# Nanobody mutations against an Hpt domain-containing protein

The target was an Hpt domain-containing protein from Alphaproteobacteria.

Target sequence: MAIASLARPESRPDTTPPIDLVALAGNTLGNRDLEREVLRMFKAQSRSMMSRISSEMTPAVRSDLIHTLKGSARAVGALQVALVCEGIEAELAADHDPTLISLKQAVADANSYIEDLLDG

Starting nanobody, numbered sequentially along the chain: EVQLLESGGGEVQPGGSLRLSCAASGFTLDVLFESWYRQAPGKQREWVSVILGDGMTGYAESVKGRFTISRDNAKNTLYLQMSSLRAEDTAVYYCAKVVARPGSDSYRGDDYWGQGTLVTVKP

Co-folded model of the target and the binder:
């Protein structure tokens, strides 16, 4: 379990963190200001997207929203969010009606972790 | 063949404006970030601006309110509209894209860079 430049000092969880800090650092090219900004952007985006996904009844529009959230999650290293989005995409492609409980939980976990990283 | 080509650089007076363009070709991959960086002579490269897939934008504090990043998906072109330019903005400006690696067990993408375009703001 690696602690990146944005990790809280001395925090060592035994579980996989909701944000892959190594991937985030790589994707932001080691730029700390960019790291903090994209985390802030993801927190705002994911909250907006969850509201839209929850209220959208058109499967094609919902699939597009899920795909957008998946891309943003991958960009910041939000591992579980991206994984759950992939599952929901597969259910929508199979003309199934997915539940959103796991997605809501994954987004909440990622955003709580981001808040801790940004607040120090 | 993946290529990024910047244009629009040049010499301007303080307070002036320029629009930089970054045309992309050969991209068919999932783009994670599109961004602008700059490097002044003798200095470290610094991040300027970013745009995400959903169109959300972010800016370095030194350029907020003066620079605007945008994207035209139909032209596969990233823009940086710069206004209220100052001598400190003089630099080579680079566009960069970070794209997802298919099938990877890592969320780290691959980065692609243009060759840069020089912006000179007279002192």
């Amino acid at each position: 379990m690696a602690i990146a430049s944005l990790a809280r000092p001395e925090s060592r969880p035994d579980t996989t963190p909701p944000i892959d800090l190594v991937a985030l650092a790589g994707n932001t090219l080691g730029n700390r200001d960019l790291e903090r900004e994209v985390l802030r952007m993801f927190k705002a985006q994911s909250r907006s997207m969850m509201s839209r996904i929850s209220s959208e009844m058109t499967p094609a529009v919902r699939s597009d929203l899920i795909h957008t959230l998946k891309g943003s999650a991958r960009a910041v290293g939000a591992l579980q969010v991206a994984l759950v989005c992939e599952g929901i995409e597969a259910e929508l492609a199979a003309d199934h009606d997915p539940t959103l409980i796991s997605l809501k939980q994954a987004v909440a976990d990622a955003n709580s972790y981001i808040e801790d990283l940004l607040d120090g | 063949e993946v290529q990024l080509l910047e244009s629009g650089g040049g010499e301007v007076q303080p307070g002036g404006s320029l629009r930089l363009s970054c045309a992309a070709s050969g991209f068919t991959l999932d783009v994670l970030f599109e961004s602008w960086y700059r490097q002044a002579p003798g200095k470290q490269r610094e991040w300027v601006s970013v745009i995400l897939g959903d169109g959300m934008t972010g800016y370095a504090e030194s350029v907020k309110g003066r620079f605007t990043i945008s994207r035209d998906n139909a032209k596969n072109t990233l823009y940086l509209q710069m206004s209220s330019l100052r001598a400190e903005d003089t630099a080579v400006y680079y566009c960069a894209k970070v794209v997802a690696r298919p099938g990877s067990d890592s969320y780290r993408g691959d980065d692609y860079w243009g060759q840069g375009t020089l912006v000179t703001v007279k002192p």

All structures and binding effects described here were predicted by computation, and none was measured in an experiment.

## Round 1: V98A

The CDR3 mutation V98A was predicted to be harmless, and the starting design remained the parent. Alanine still rested against target N27, suggesting that this contact did not need valine's extra methyl groups.

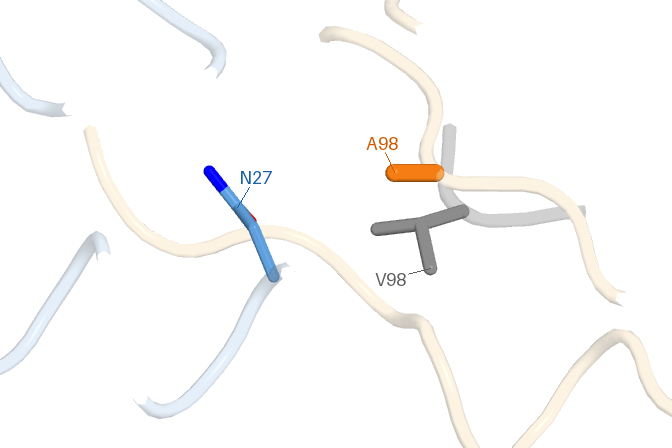
V98A beside target N27, with the old side chain in gray, the new one in orange and the target in blue. Each close-up shows one of several predicted models, with close polar atoms joined by dashes; the discussion ignores those that don't recur across predictions.

## Round 2: R101Y

R101Y, also in CDR3, performed about as well as the parent in silico and was not kept. Arginine and tyrosine each only grazed target R74, so exchanging a charge for a ring probably mattered little to the interface.

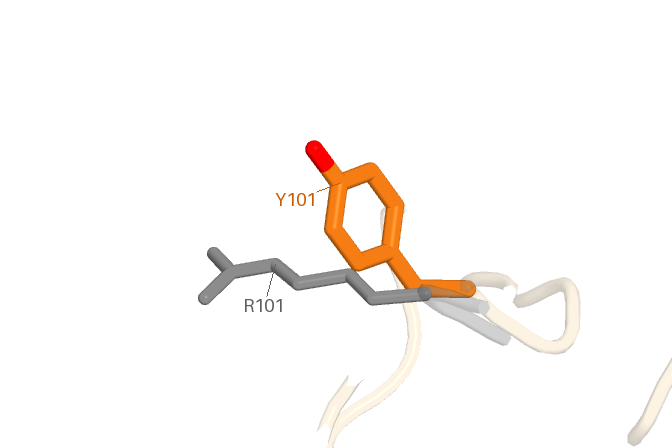
R101Y, with no target residue near enough to be drawn.

## Round 3: M56H and Y107E

Combining M56H in CDR2 with Y107E in CDR3 had a negative predicted effect, and the parent stood. H56 gained a hydrogen bond to target Q45 but lost methionine's contact with M41. Y107 had lain against target R74, G77, L79 and A82; glutamate kept only L79 and brought its negative charge near target D20. Repulsion was a plausible cause, although neither mutation was tested alone.

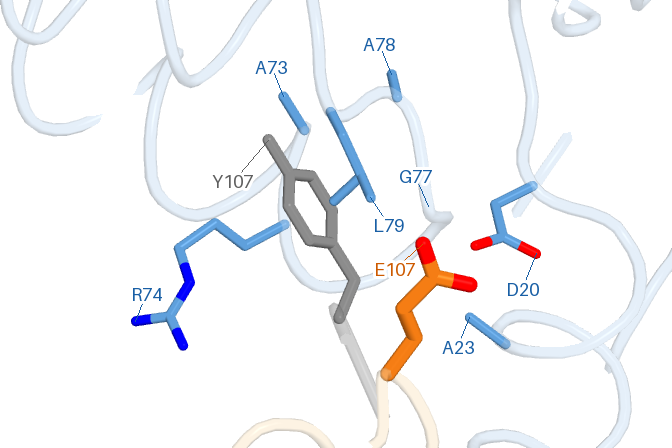
Y107E among target D20, R74, G77 and L79.

## Round 4: M56S and D105I

The variant carrying M56S and the CDR3 mutation D105I outperformed the parent in silico and replaced it. Serine touched target Q45 but not M41, while binder D54 switched its hydrogen bond from target Q45 to S72. D105 had lacked a stable contact, whereas isoleucine brushed target R74 and E86. Either extra room in CDR2 or removal of a negative charge near E86 could have contributed.

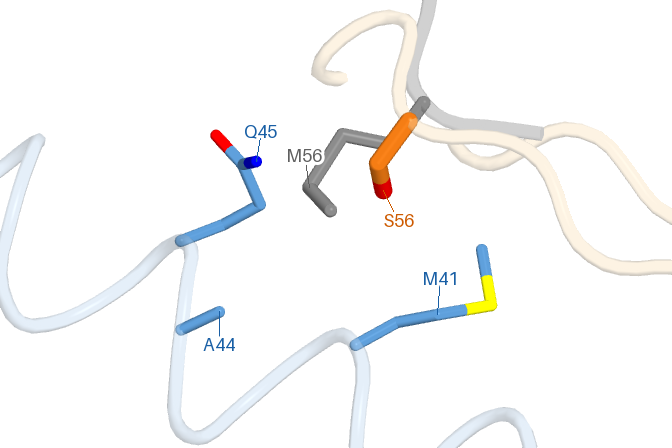
M56S beside target M41, A44 and Q45.

## Round 5: S56V

S56V was predicted to be harmful, so serine stayed. Valine kept the contact with target Q45 and added one with M41, yet more contact did not make a better design. A branched, nonpolar side chain may have suited the space beside Q45 less well than a small, polar one.

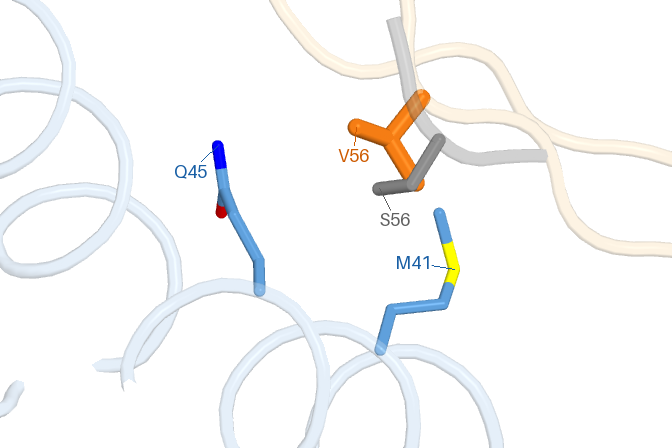
S56V next to target M41 and Q45.

## Round 6: V50F and A100Q

With V50F in CDR2 and A100Q in CDR3, the design underperformed by a wide margin in silico and was discarded. V50 had met target L34 and M41. Phenylalanine also reached E37 and V38, but binder L52 lost target M41 and binder F33 lost target A75. Q100 gave up alanine's faint contact with target R74. The large ring may have displaced its neighbors, though its effect was not isolated.

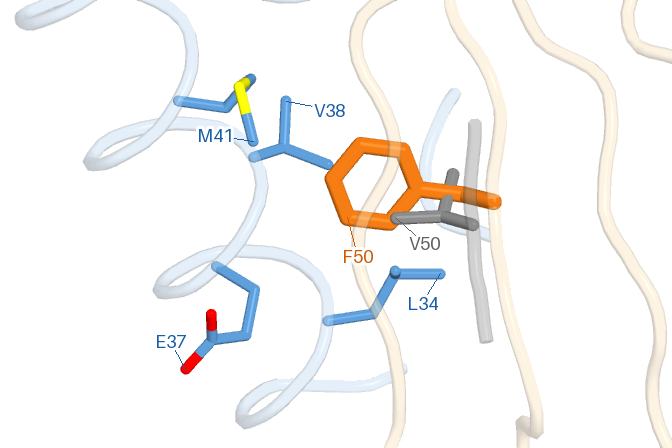
V50F facing target L34, E37, V38 and M41.

## Round 7: R108Q

The predicted effect of R108Q in CDR3 was neutral, leaving the parent unchanged. Both residues lay against target G26, a contact that apparently required no positive charge.

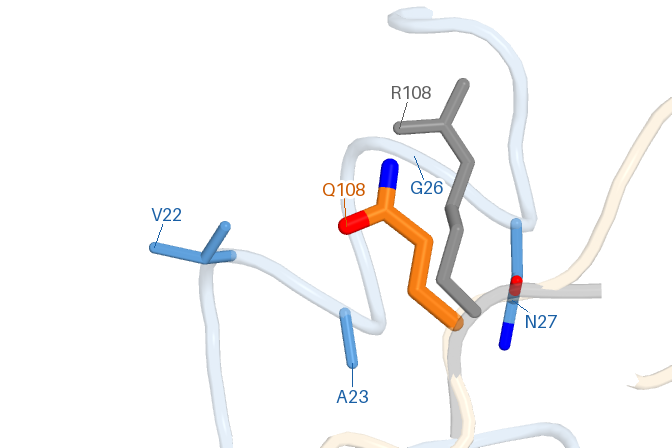
R108Q near target V22, A23, G26 and N27.

## Round 8: Y107G

Y107G was predicted to be helpful and entered the parent. The position lost its backbone hydrogen bond to target N27 and its packing against R74, L79 and A82, leaving glycine only glancing contacts. Its neighbors took over: binder I105 settled against target R74 and A82, and binder S106 against target L79. Removing the ring and freeing the backbone probably let the loop cover this surface in a better arrangement.

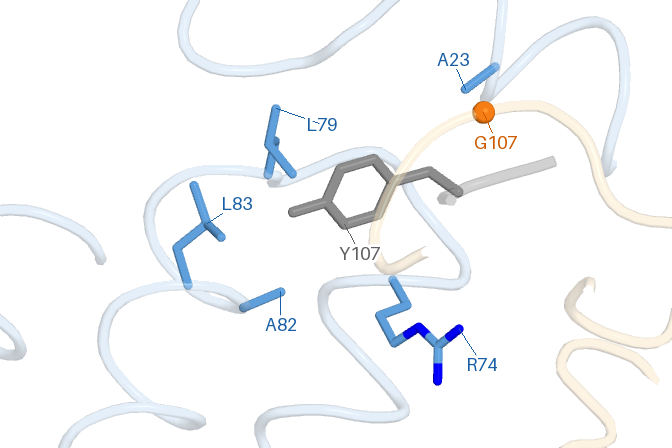
Y107G with target A23, R74, L79, A82 and L83.

## Round 9: T57R

In CDR2, T57R made little predicted difference and was not carried forward. Like threonine, arginine only skimmed target M41. The salt bridge between binder D30 and target R74 disappeared without evident cost, suggesting that it was dispensable.

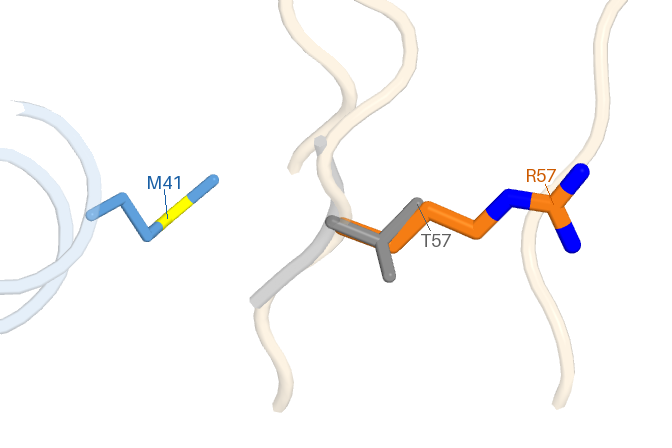
T57R near target M41.

## Round 10: S56R

S56R underperformed in silico, and serine was again retained. Arginine still touched target Q45, but binder V50 lost target M41, and the hydrogen bond from binder D54 moved from target S72 back to Q45. As with valine, the result suggested that a larger residue fitted poorly here.

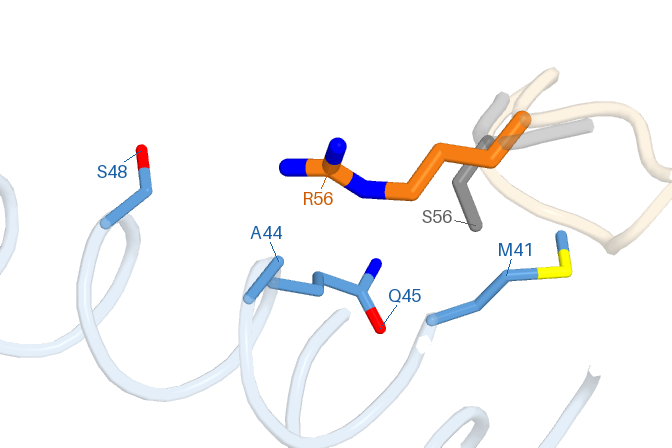
S56R alongside target M41, A44, Q45 and S48.

## Round 11: T57F and D111Y

Together, T57F and the CDR3 mutation D111Y had a positive predicted effect, giving a new parent. F57 remained at the fringe, near target E37 and M41. D111 had touched only target L29, whereas tyrosine lay against both N27 and L29 and hydrogen-bonded to the N27 backbone. A ring generally suits a neighboring leucine better than a carboxylate does, but this round alone could not divide the credit.

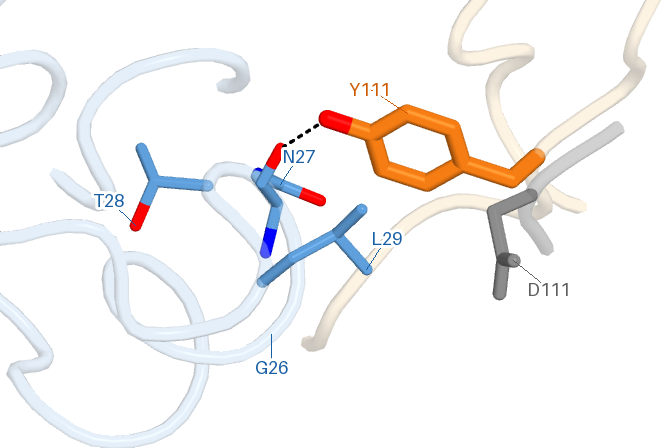
D111Y beside target G26, N27, T28 and L29.

## Round 12: F33T, G53K, G58R and Y59N

F33T in CDR1, combined with G53K, G58R and Y59N in CDR2, was predicted to be very harmful, and all four were dropped. The variant could not be placed reliably on the target, so its contacts were unknown. In the parent, F33 had rested on target N27 and A75, while the other three positions made only marginal contact. Losing aromatic packing or replacing two flexible glycines with long, charged residues might have been responsible.

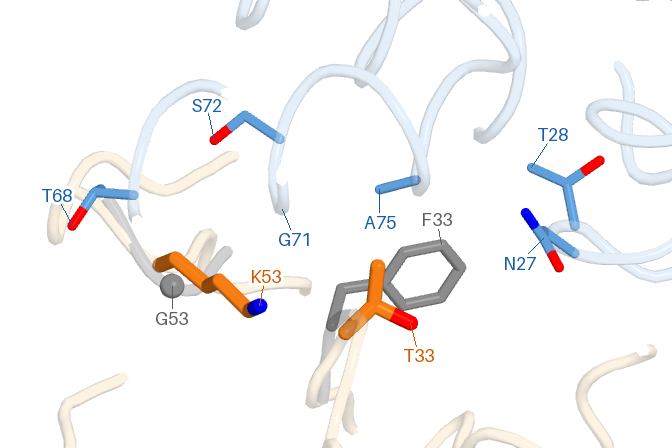
F33T and G53K, with the variant laid onto the parent's pose, near target N27, T28, T68, G71, S72 and A75.

## Round 13: Y111D

The reversion Y111D underperformed in silico, so tyrosine remained. Aspartate kept target L29 but lost both the packing and the hydrogen bond at N27. Because binder F57 was unchanged, this comparison isolated position 111 and supported a contribution from tyrosine in round 11.

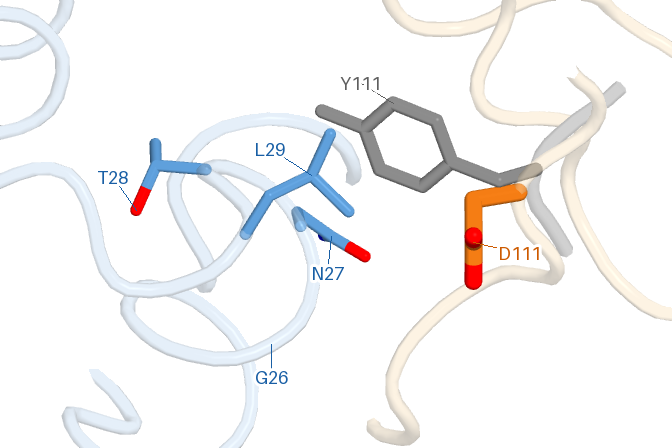
Y111D next to target G26, N27, T28 and L29.

## Round 14: F33I, G53M, F57T and Y111F

The combination of F33I, G53M, F57T and Y111F outperformed the parent in silico and was carried forward. I33 preserved the contacts with target N27 and A75. Where G53 had scarcely reached target T68, methionine extended onto H67 and G71; a helical glycine such as G71 leaves room for a side chain to lie close. T57 stayed peripheral, and F111 kept target N27 and L29 without tyrosine's hydrogen bond. The new methionine packing was a plausible source of the gain, but no mutation was isolated.

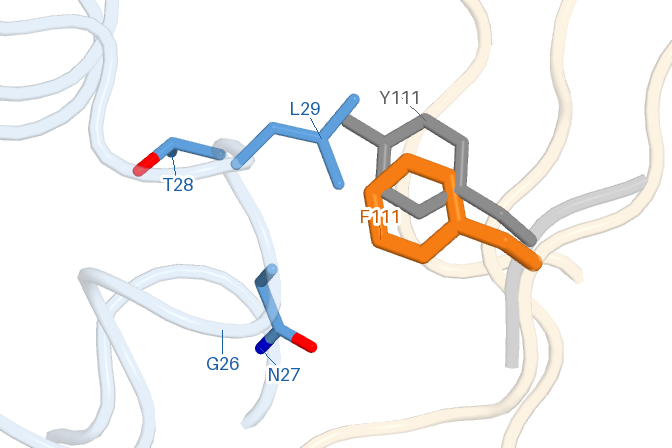
Y111F alongside target G26, N27, T28 and L29.

## Round 15: D30Y and L32W

The predicted effect of the CDR1 pair D30Y and L32W was negative, and neither was kept. Y30 touched target H67 but lost aspartate's hydrogen bond to it. W32 met target G71, R74 and A75, as leucine had. Meanwhile, binder R101 lost its backbone hydrogen bond to target R74, and binder I105 lost target K70 and R74. Added bulk in CDR1 may have crowded CDR3 away from this helix.

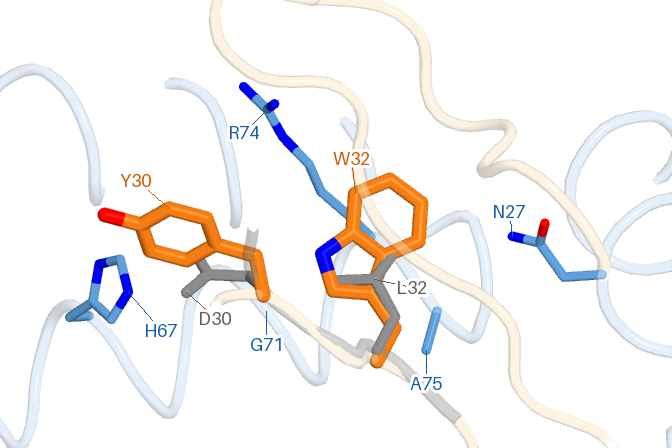
L32W and D30Y with target N27, H67, G71, R74 and A75.

## Round 16: I33W

I33W was predicted to be harmful, and isoleucine stayed. Tryptophan reached target T28 and V38 in addition to N27 and A75, but binder D30 lost target H67 and binder L32 lost target G71. The bulky indole seemed to gain its contacts at the expense of the rest of CDR1.

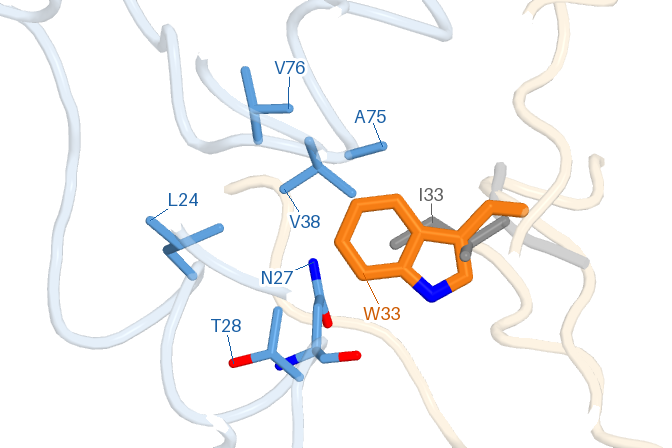
I33W among target N27, T28, V38 and A75.

## Round 17: R101L and S104N

R101L and S104N, both in CDR3, were predicted to be harmless as a pair but did not displace the parent. Both positions kept their backbone hydrogen bonds to target R74. Such bonds need no particular binder side chain, which probably explained the tolerance.

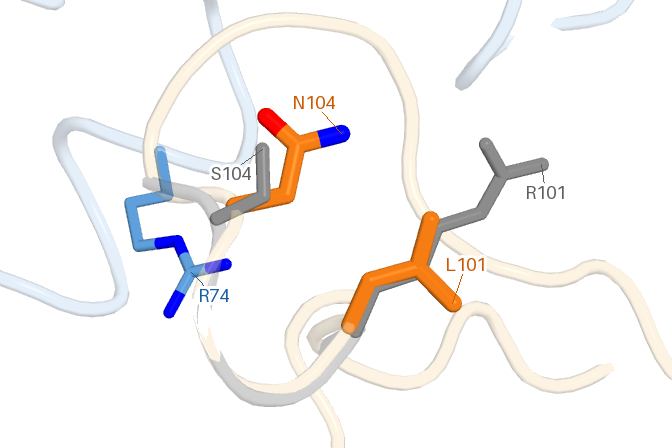
R101L and S104N near target R74.

## The resulting design: F33I, G53M, M56S, D105I, Y107G and D111F

The best design was the variant from round 14, which far outperformed the starting nanobody in silico and had a confidently predicted interface.

Final sequence: EVQLLESGGGEVQPGGSLRLSCAASGFTLDVLIESWYRQAPGKQREWVSVILMDGSTGYAESVKGRFTISRDNAKNTLYLQMSSLRAEDTAVYYCAKVVARPGSISGRGDFYWGQGTLVTVKP

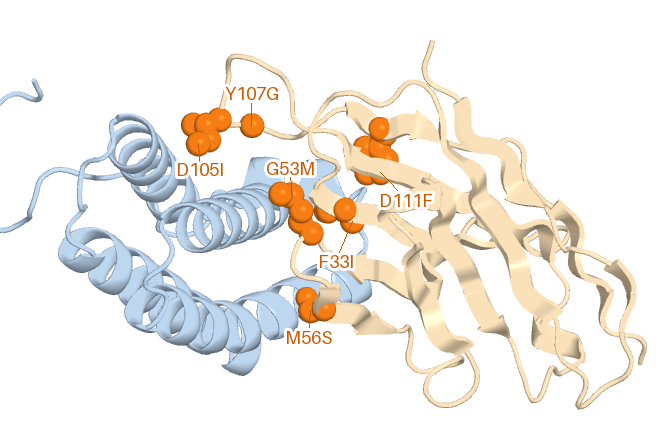
The whole final complex, with the target in pale blue, the binder in pale orange and side chains that differ from the start as orange spheres.

## What the predictions favored

The predictions favored nonpolar packing across three parts of the target. Around target N27 and L29, they preferred an aromatic residue to aspartate at binder position 111, with framework Y37 and W113 also meeting L29. Along the target helix bearing L34, V38 and M41, the contacts came from binder W47, V50 and L52, and nearby position 56 did best with a small, polar serine.

On the target surface from H67 to E86, the best design used the aliphatic side chains of binder L32, I33, M53 and I105, although their separate contributions were not established. Binder D30 and D54 added hydrogen bonds to target H67 and S72. Glycine was favored at binder position 107, apparently because it let the adjacent residues pack.

The predictions argued against valine or arginine at binder position 56 and tryptophan at 33. With less certainty, since these mutations came in groups, they also disfavored large rings at 30, 32 and 50, a negative charge near target D20, and threonine at 33 combined with basic residues in place of the CDR2 glycines 53 and 58. Added bulk tended to fare poorly where neighboring residues already covered the target.